The target is bacterial chloramphenicol O-acetyltransferase.

Target sequence: MFKLIDKDNWKRKPYFDHYFSQIRCTYSITVNIDISGIIAFKNKSRSKLYPLLIYVLTKAVNNHEEFRTAINDKGELGVWDTLLPCYTVFHEENETFSNLWTEWNDDLIVFLSNYERDIEMFGGNYGIDAKPDTPANTFPISSLP

Starting binder: SPLRLEREAAAALPILAPRIPPGQSFVLTLEPDGRRLRVNVFIPAYARDDEDFERQARELERAARRRGWEFSAERLR

In silico complex, binder last:
């Protein structure tokens, strides 16, 4: 669901007006996090590390409205009530990457089930988009080799 | 613990979030290294001119440094 923003009363409007200025640039922050607890959970539950990281990061993203702010296909400013992850899958046999997306669910067990189903059905497909019909409310996660 | 990763990501993202241009996606890049994970939050952005870029970069770097996080900024041509 996409909720429209009243631009005239939006606290981030000064930053929004700035977006149409002259110079393109990038900013980045790198956080270095101890994941010993996630690794222990992975080993105990016999899960895989990647979907656990995707779950936790997607949950963090969904807790903050600022990350869910977008311009829709009609050019309207608003906020998605949920984002879902679009993540990379590496194909060792030809050393290429594809993107998959998985339906979000706050319940870890349900999300992991959705992930495993998507990997089984689409994880072997080559090309940029392994799973068709990528929703508008996705955000990318990349894992570097 | 999963809660620690969630809290760290939640703390880092709000510093950058006001700079995310509408219609642009932020990118999370993951680099596992043993029991550590580097999470890079990468966003495209805009500045009015070179002085504005430098000012924004200094403000964000100061905010990141207060948390002990790495920061970088780059102009694109």
């Amino acid at each position: 669901m996409f909720k429209l923003i009243d631009k005239d009363n939006w606290k981030r409007k000064p930053y929004f007006d700035h977006y149409f200025s002259q110079i393109r640039c990038t900013y980045s922050i790198t956080v270095n996090i101890d994941i010993s607890g996630i690794i222990a959970f992975k080993n105990k539950s016999r899960s895989k590390l990647y979907p656990l990281l995707i779950y936790v990061l997607t949950k963090a993203v969904n807790n903050h409205e600022e990350f869910r702010t977008a311009i829709n296909d009609k050019g309207e400013l608003g906020v998605w009530d949920t984002l879902l992850p679009c993540y990379t899958v590496f194909h060792e046999e030809n050393e290429t990457f594809s993107n998959l997306w998985t339906e979000w669910n706050d319940d870890l067990i349900v999300f992991l089930s959705n992930y495993e189903r998507d990997i089984e059905m689409f994880g072997g497909n080559y090309g940029i988009d392994a799973k068709p019909d990528t929703p508008a409310n996705t955000f990318p996660i990349s894992s570097l080799p | 613990s999963p809660l620690r990763l969630e809290r760290e990501a939640a703390a880092a993202l709000p510093i950058l979030a006001p700079r995310i241009p509408p219609g642009q996606s932020f990118v999370l890049t993951l680099e596992p290294d043993g029991r550590r994970l580097r999470v890079n939050v990468f966003i495209p952005a805009y500045a009015r001119d070179d002085e504005d870029f430098e000012r924004q970069a200094r403000e964000l770097e100061r905010a990141a440094r207060r948390r002990g996080w790495e920061f970088s900024a780059e102009r694109l041509r």

All structures and outcomes here are predicted rather than measured, so real binding may differ.

## Design 1: positions 23 and 35

Arginine in place of Gly23, with histidine in place of Arg35, is predicted to be tolerated, and the starting binder remains the incumbent. Both edits lie in loops. His35 keeps the backbone hydrogen bond to target Ile35 and adds contacts with Ser36 and Ile39, to no evident benefit. Arg23, like the glycine, only grazes the target.

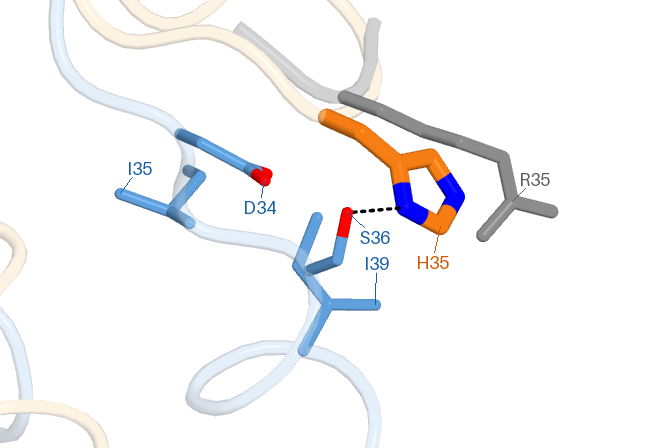
Histidine (orange) in place of Arg35 (gray), with target Asp34, Ile35, Ser36 and Ile39 (blue). In every panel, a dashed line is a polar contact in that particular model; the text goes by what most predictions agree on, which may be fewer bonds.

## Design 2: positions 47 and 73

With aspartate in place of both Ala47 and Ala73, the design scores far below the incumbent. Position 47, on the second strand, loses its backbone hydrogen bonds to target Gln22 and Ile23. Asp73 still lies against target Tyr27, where burying a charge may be costly.

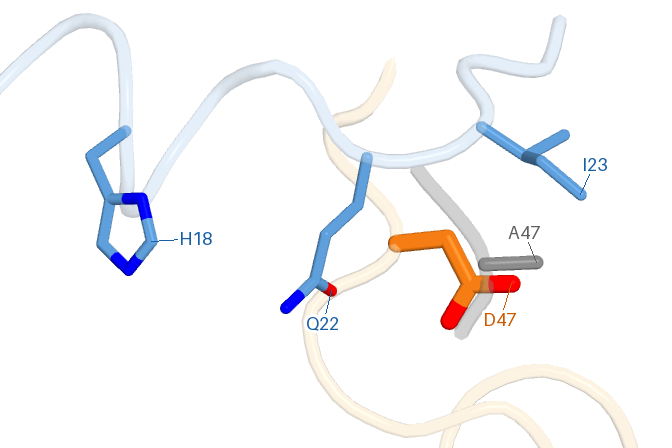
Aspartate in place of Ala47, with target His18, Gln22 and Ile23.

## Design 3: positions 44 and 70

Valine in place of Pro44, with arginine in place of Glu70, is predicted to be advantageous, and both edits carry forward. Proline hardly meets the target, whereas valine rests against target Arg24 and probably suits the second strand better, since proline lacks a backbone NH. Arg70 preserves backbone pairing with target Thr30. Either edit could supply the gain.

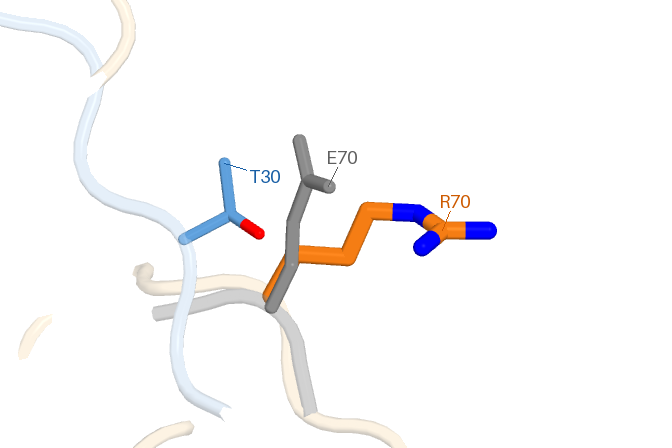
Arginine in place of Glu70, with target Thr30.

## Design 4: positions 18 and 77

Threonine in place of Pro18 and histidine in place of Arg77 decrease predicted affinity. The first helix loses proline's light touch on target Arg12, Tyr15 and Phe16, while the binder's last residue leaves target Ile23. Neither replacement finds a steady partner, which may explain the decline.

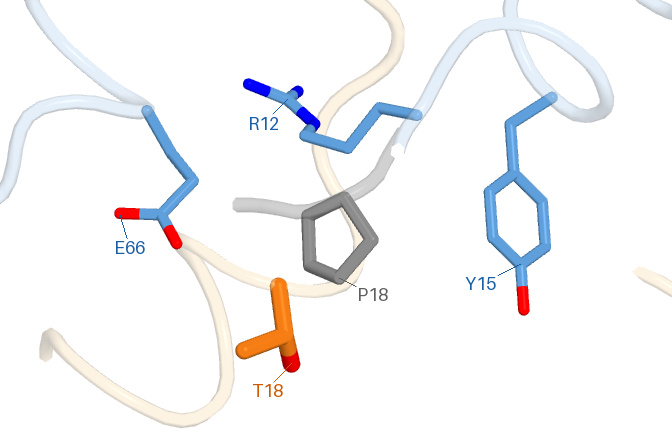
Threonine in place of Pro18, with target Arg12, Tyr15 and Glu66.

## Design 5: positions 10 and 16

Valine in place of Ala10, with glutamine in place of Leu16, scores below the incumbent. Within the first helix, Val10 meets target Ala60 and His64 more fully, but Gln16 gives up leucine's contact with target Ile29. That hydrophobic loss may outweigh the gain.

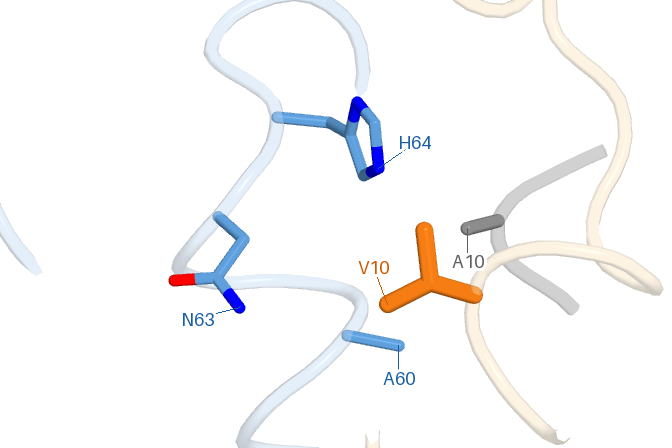
Valine in place of Ala10, with target Ala60, Asn63 and His64.

## Design 6: positions 6 and 31

Aspartate in place of both Glu6 and Glu31 leaves predicted affinity about level, so the incumbent stays. The shorter Asp6 loses a salt bridge to target Lys59, while Asp31 settles against target Leu144. The bridge seems either dispensable or offset by new contacts.

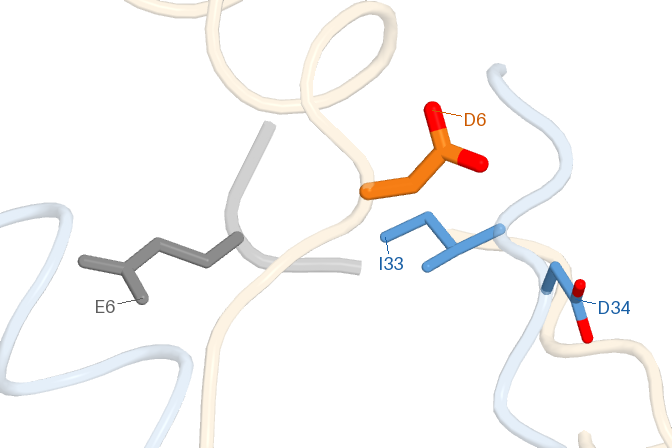
Aspartate in place of Glu6, with target Ile33 and Asp34 and the old binder overlaid on the new pose.

## Design 7: positions 2 and 20

With phenylalanine in place of Pro2 and lysine in place of Ile20, predicted affinity increases, making this the incumbent. Where proline only brushes the surface, Phe2 seats the start of the first helix against target Ile38, Phe41, Val56 and Leu108. Lys20 retains isoleucine's contacts with target Arg12 and Phe67. Covering the hydrophobic patch is the likelier cause, though neither edit is tested alone.

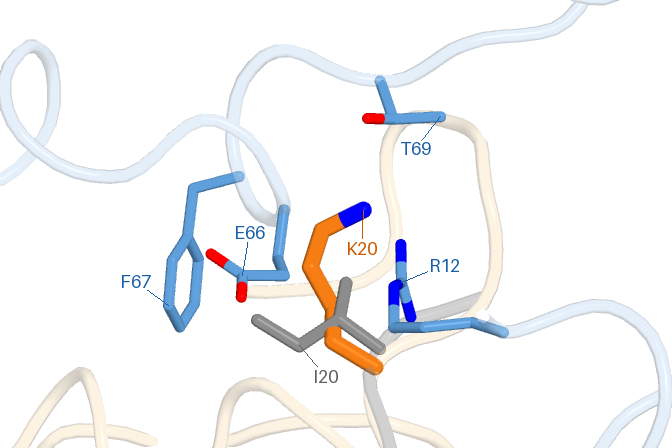
Lysine in place of Ile20, with target Arg12, Glu66, Phe67 and Thr69.

## Design 8: positions 60 and 77

Isoleucine in place of Leu60 and asparagine in place of Arg77 are predicted to be tolerated, but are not kept. Ile60, in the second helix, holds target Tyr27 and also reaches Ile29. The previously loose terminus now hydrogen-bonds to the backbone of target Gln22 and Arg24. Extra contacts need not improve a design.

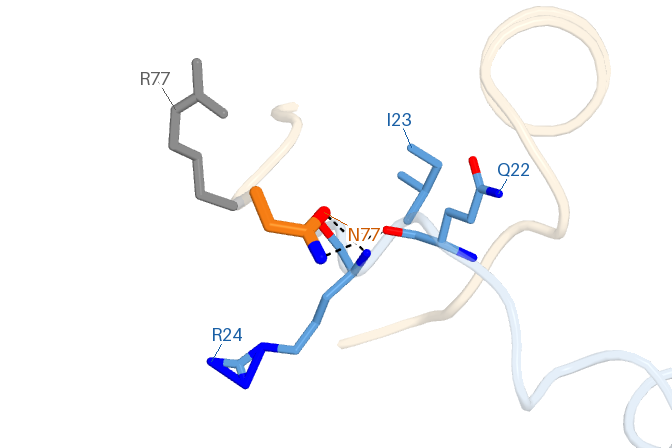
Asparagine in place of Arg77, with target Gln22, Ile23 and Arg24.

## Design 9: positions 2 and 45

Arginine in place of both Phe2 and Ala45 is predicted to be severely damaging. Arg45 keeps alanine's contacts with target Cys25 and Tyr27, but Arg2 abandons the patch around target Phe41, and the binder shifts. That nonpolar surface probably has little to offer a charged side chain.

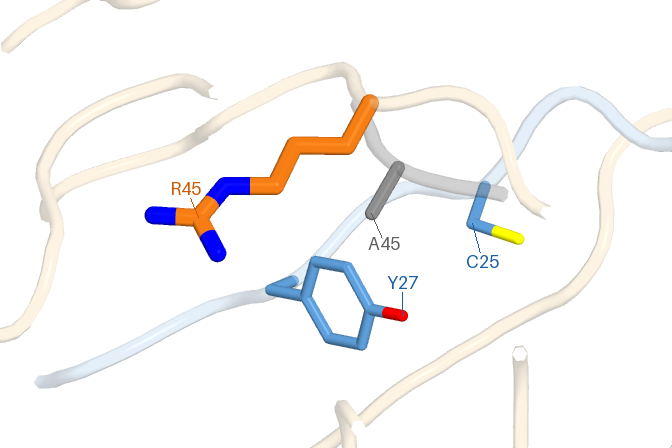
Arginine in place of Ala45, with target Cys25 and Tyr27.

## Design 10: positions 1 and 26

Alanine in place of Ser1, with methionine in place of Phe26, scores below the incumbent. Ala1 gains contacts with target Ile38 and Phe41. On the first strand, Met26 retains target Val61, Phe67 and Phe139 but misses Leu83, suggesting that a ring fills this hydrophobic site better.

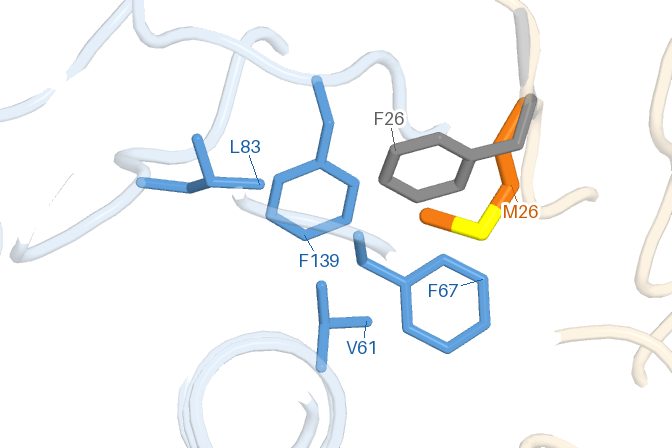
Methionine in place of Phe26, with target Val61, Phe67, Leu83 and Phe139.

## Design 11: positions 49 and 64

Lysine in place of Asp49 and phenylalanine in place of Ala64 sharply decrease predicted affinity. Loop position 49 stays peripheral, and position 64 in the second helix still meets target Ile29. Binder Ile15 loses that same partner, so the ring may crowd its neighbours.

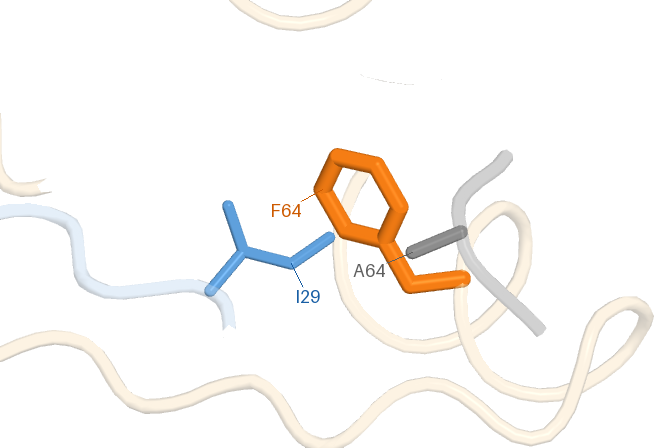
Phenylalanine in place of Ala64, with target Ile29.

## Design 12: positions 6 and 75

Leucine in place of Glu6, with tyrosine in place of Arg75, is predicted to be damaging. Position 6 trades a hydrogen bond to target Asn63 for packing against Ala60, while position 75 stays on target Ile23. Binder Leu5 also loses target Leu57, perhaps reflecting a less well seated helix.

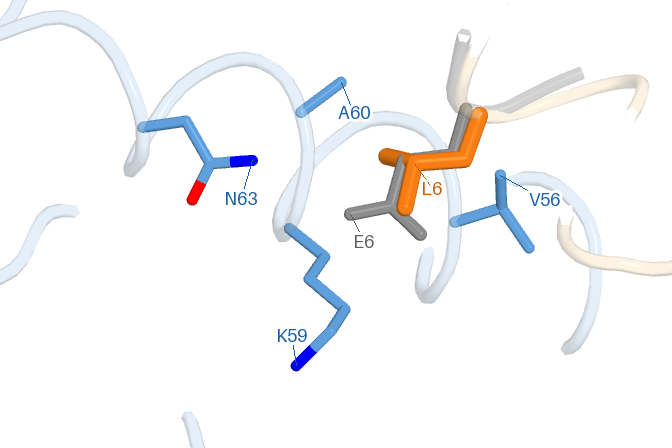
Leucine in place of Glu6, with target Val56, Lys59, Ala60 and Asn63.

## Design 13: positions 44 and 74

With proline in place of Val44 and arginine in place of Glu74, predicted affinity decreases steeply. Restoring proline removes the contact with target Arg24, whereas Arg74 maintains backbone pairing with target Thr26. This fits a preference for valine at 44, although the charge reversal may contribute.

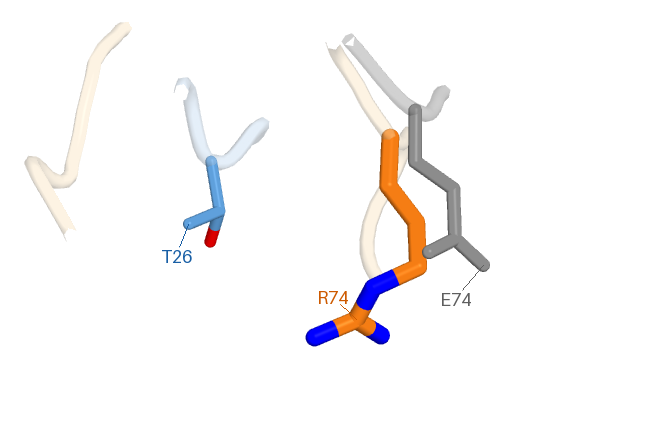
Arginine in place of Glu74, with target Thr26.

## Design 14: positions 13 and 43

Methionine in place of Leu13, with asparagine in place of Ile43, scores far below the incumbent. Leucine touches target Ala60, Val61, His64 and Phe67, but methionine keeps only Phe67. Asn43 retains the backbone bond to target Tyr27 without isoleucine's packing. Both hydrophobic losses plausibly matter.

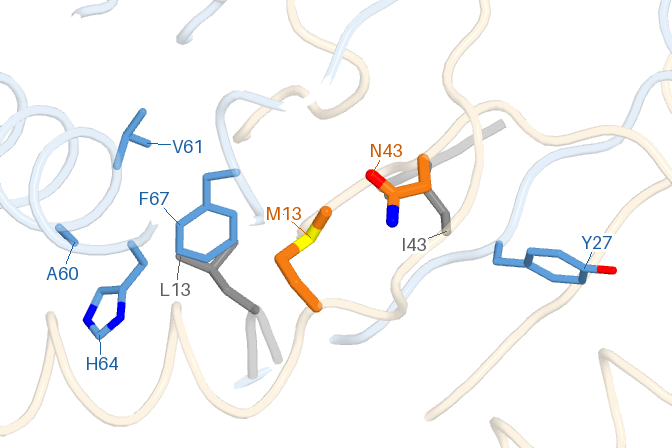
Methionine in place of Leu13 and asparagine in place of Ile43, with target Tyr27, Ala60, Val61, His64 and Phe67.

## Design 15: positions 23 and 64

Tryptophan in place of both Gly23 and Ala64 is predicted to be highly damaging. Trp23 spreads across target Trp10, Phe16, Thr69, Ile71 and Leu77 but forfeits glycine's backbone bond to Thr69. Trp64 remains on target Ile29 and, like phenylalanine there, may be too bulky.

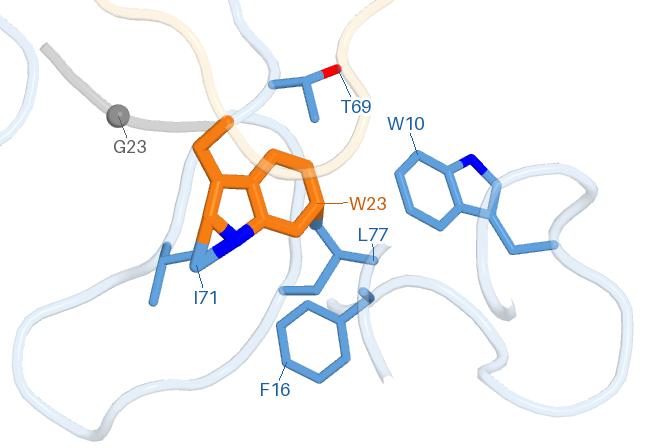
Tryptophan in place of Gly23, with target Trp10, Phe16, Thr69, Ile71 and Leu77 and the old binder overlaid on the new pose.

## Design 16: positions 6 and 48

Glutamine in place of Glu6 and asparagine in place of Arg48 greatly decrease predicted affinity. Gln6 exchanges the hydrogen bond to target Asn63 for contact with Lys59, and loop residue 48 leaves target His18. Binder Phe2 also loses part of its patch. The local changes do not readily explain so large a drop.

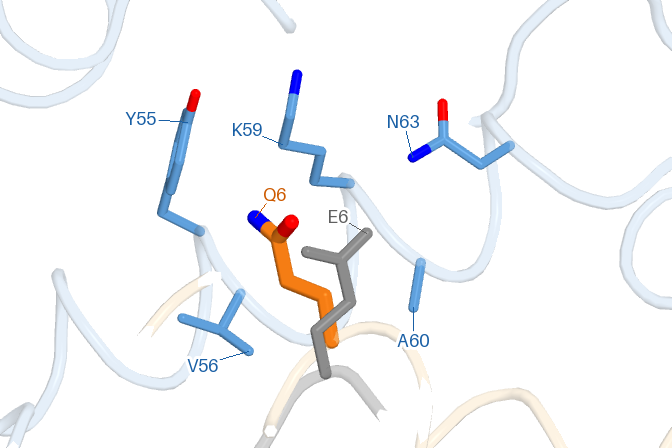
Glutamine in place of Glu6, with target residues including Lys59 and Asn63.

## Design 17: positions 1 and 20

With leucine in place of Ser1 and glutamine in place of Lys20, the design scores below the incumbent. Position 1 remains marginal, and Gln20 keeps lysine's contacts with target Arg12 and Phe67. These contacts leave the result unexplained, though binder Ala17 does lose its hydrogen bond to target Arg12.

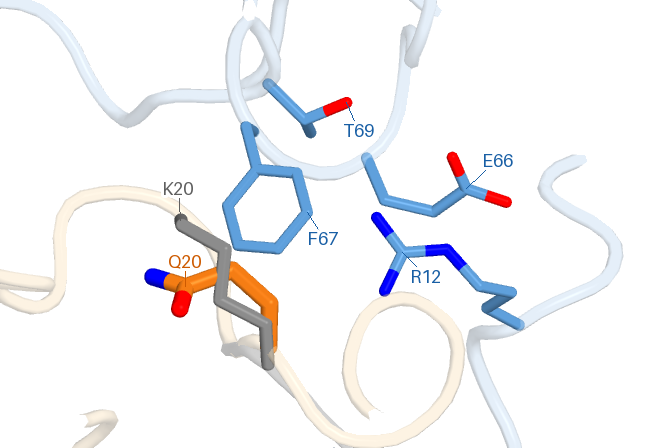
Glutamine in place of Lys20, with target Arg12, Glu66, Phe67 and Thr69.

## Design 18: positions 27 and 44

Isoleucine in place of Val27, with glutamate in place of Val44, is predicted to be strongly damaging. Position 27 switches from target Pro140 to Leu144, and Glu44 turns packing against target Arg24 into a salt bridge. That charge pair may not compensate for losing valine's strand-favoring shape.

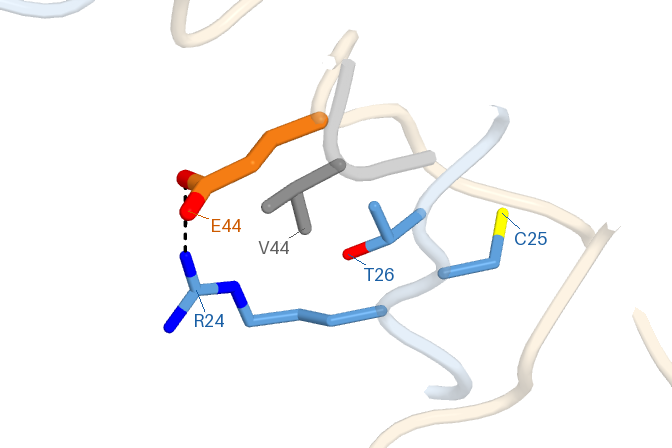
Glutamate in place of Val44, with target Arg24, Cys25 and Thr26.

## Design 19: positions 39 and 47

Asparagine in place of Val39, with tyrosine in place of Ala47, scores far below the incumbent. Their backbone bonds to target Val31 and Ile23 persist, and Tyr47 adds packing against target Ile23, Arg24 and Cys25. These contacts do not explain the loss, though asparagine generally suits strands less well than valine.

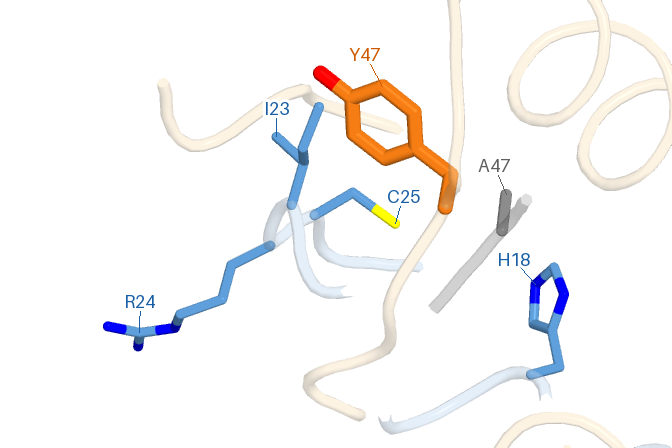
Tyrosine in place of Ala47, with target His18, Ile23, Arg24 and Cys25.

## What the predictions favor

Design 7 is the best overall, carrying Phe2, Lys20, Val44 and Arg70, and its interface is confidently predicted.

Final binder: SFLRLEREAAAALPILAPRKPPGQSFVLTLEPDGRRLRVNVFIVAYARDDEDFERQARELERAARRRGWRFSAERLR

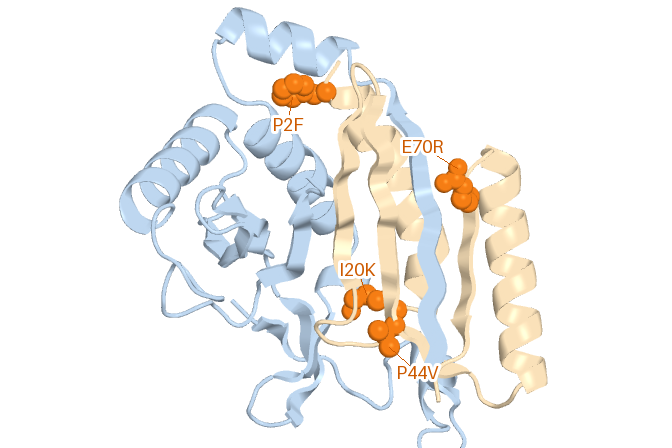
The final complex, with the target pale blue, the binder pale orange and the changed side chains as orange spheres.

The predictions favor a binder that pairs its strands with the target's. Binder residues 37 to 47 and 70 to 76 flank the target strand spanning Ile23 to Ile33, while binder Leu28 and Leu30 pair with target Pro140, Ser142 and Leu144. Branched nonpolar residues appear to suit binder positions 39, 43 and 44.

They also favor well-fitted hydrophobic side chains: phenylalanine at binder position 2 for the patch around target Phe41, leucine at 13 and phenylalanine at 26 for target Val61 and Phe67, and leucine at 16 for target Ile29.

Because the edits come in pairs, each preference is an inference. On that footing, the predictions argue for keeping alanine at binder positions 47 and 64, and for avoiding proline or glutamate at 44, charged or polar replacements for the hydrophobic anchors, and bulk that gains local contacts while disturbing the rest of the interface.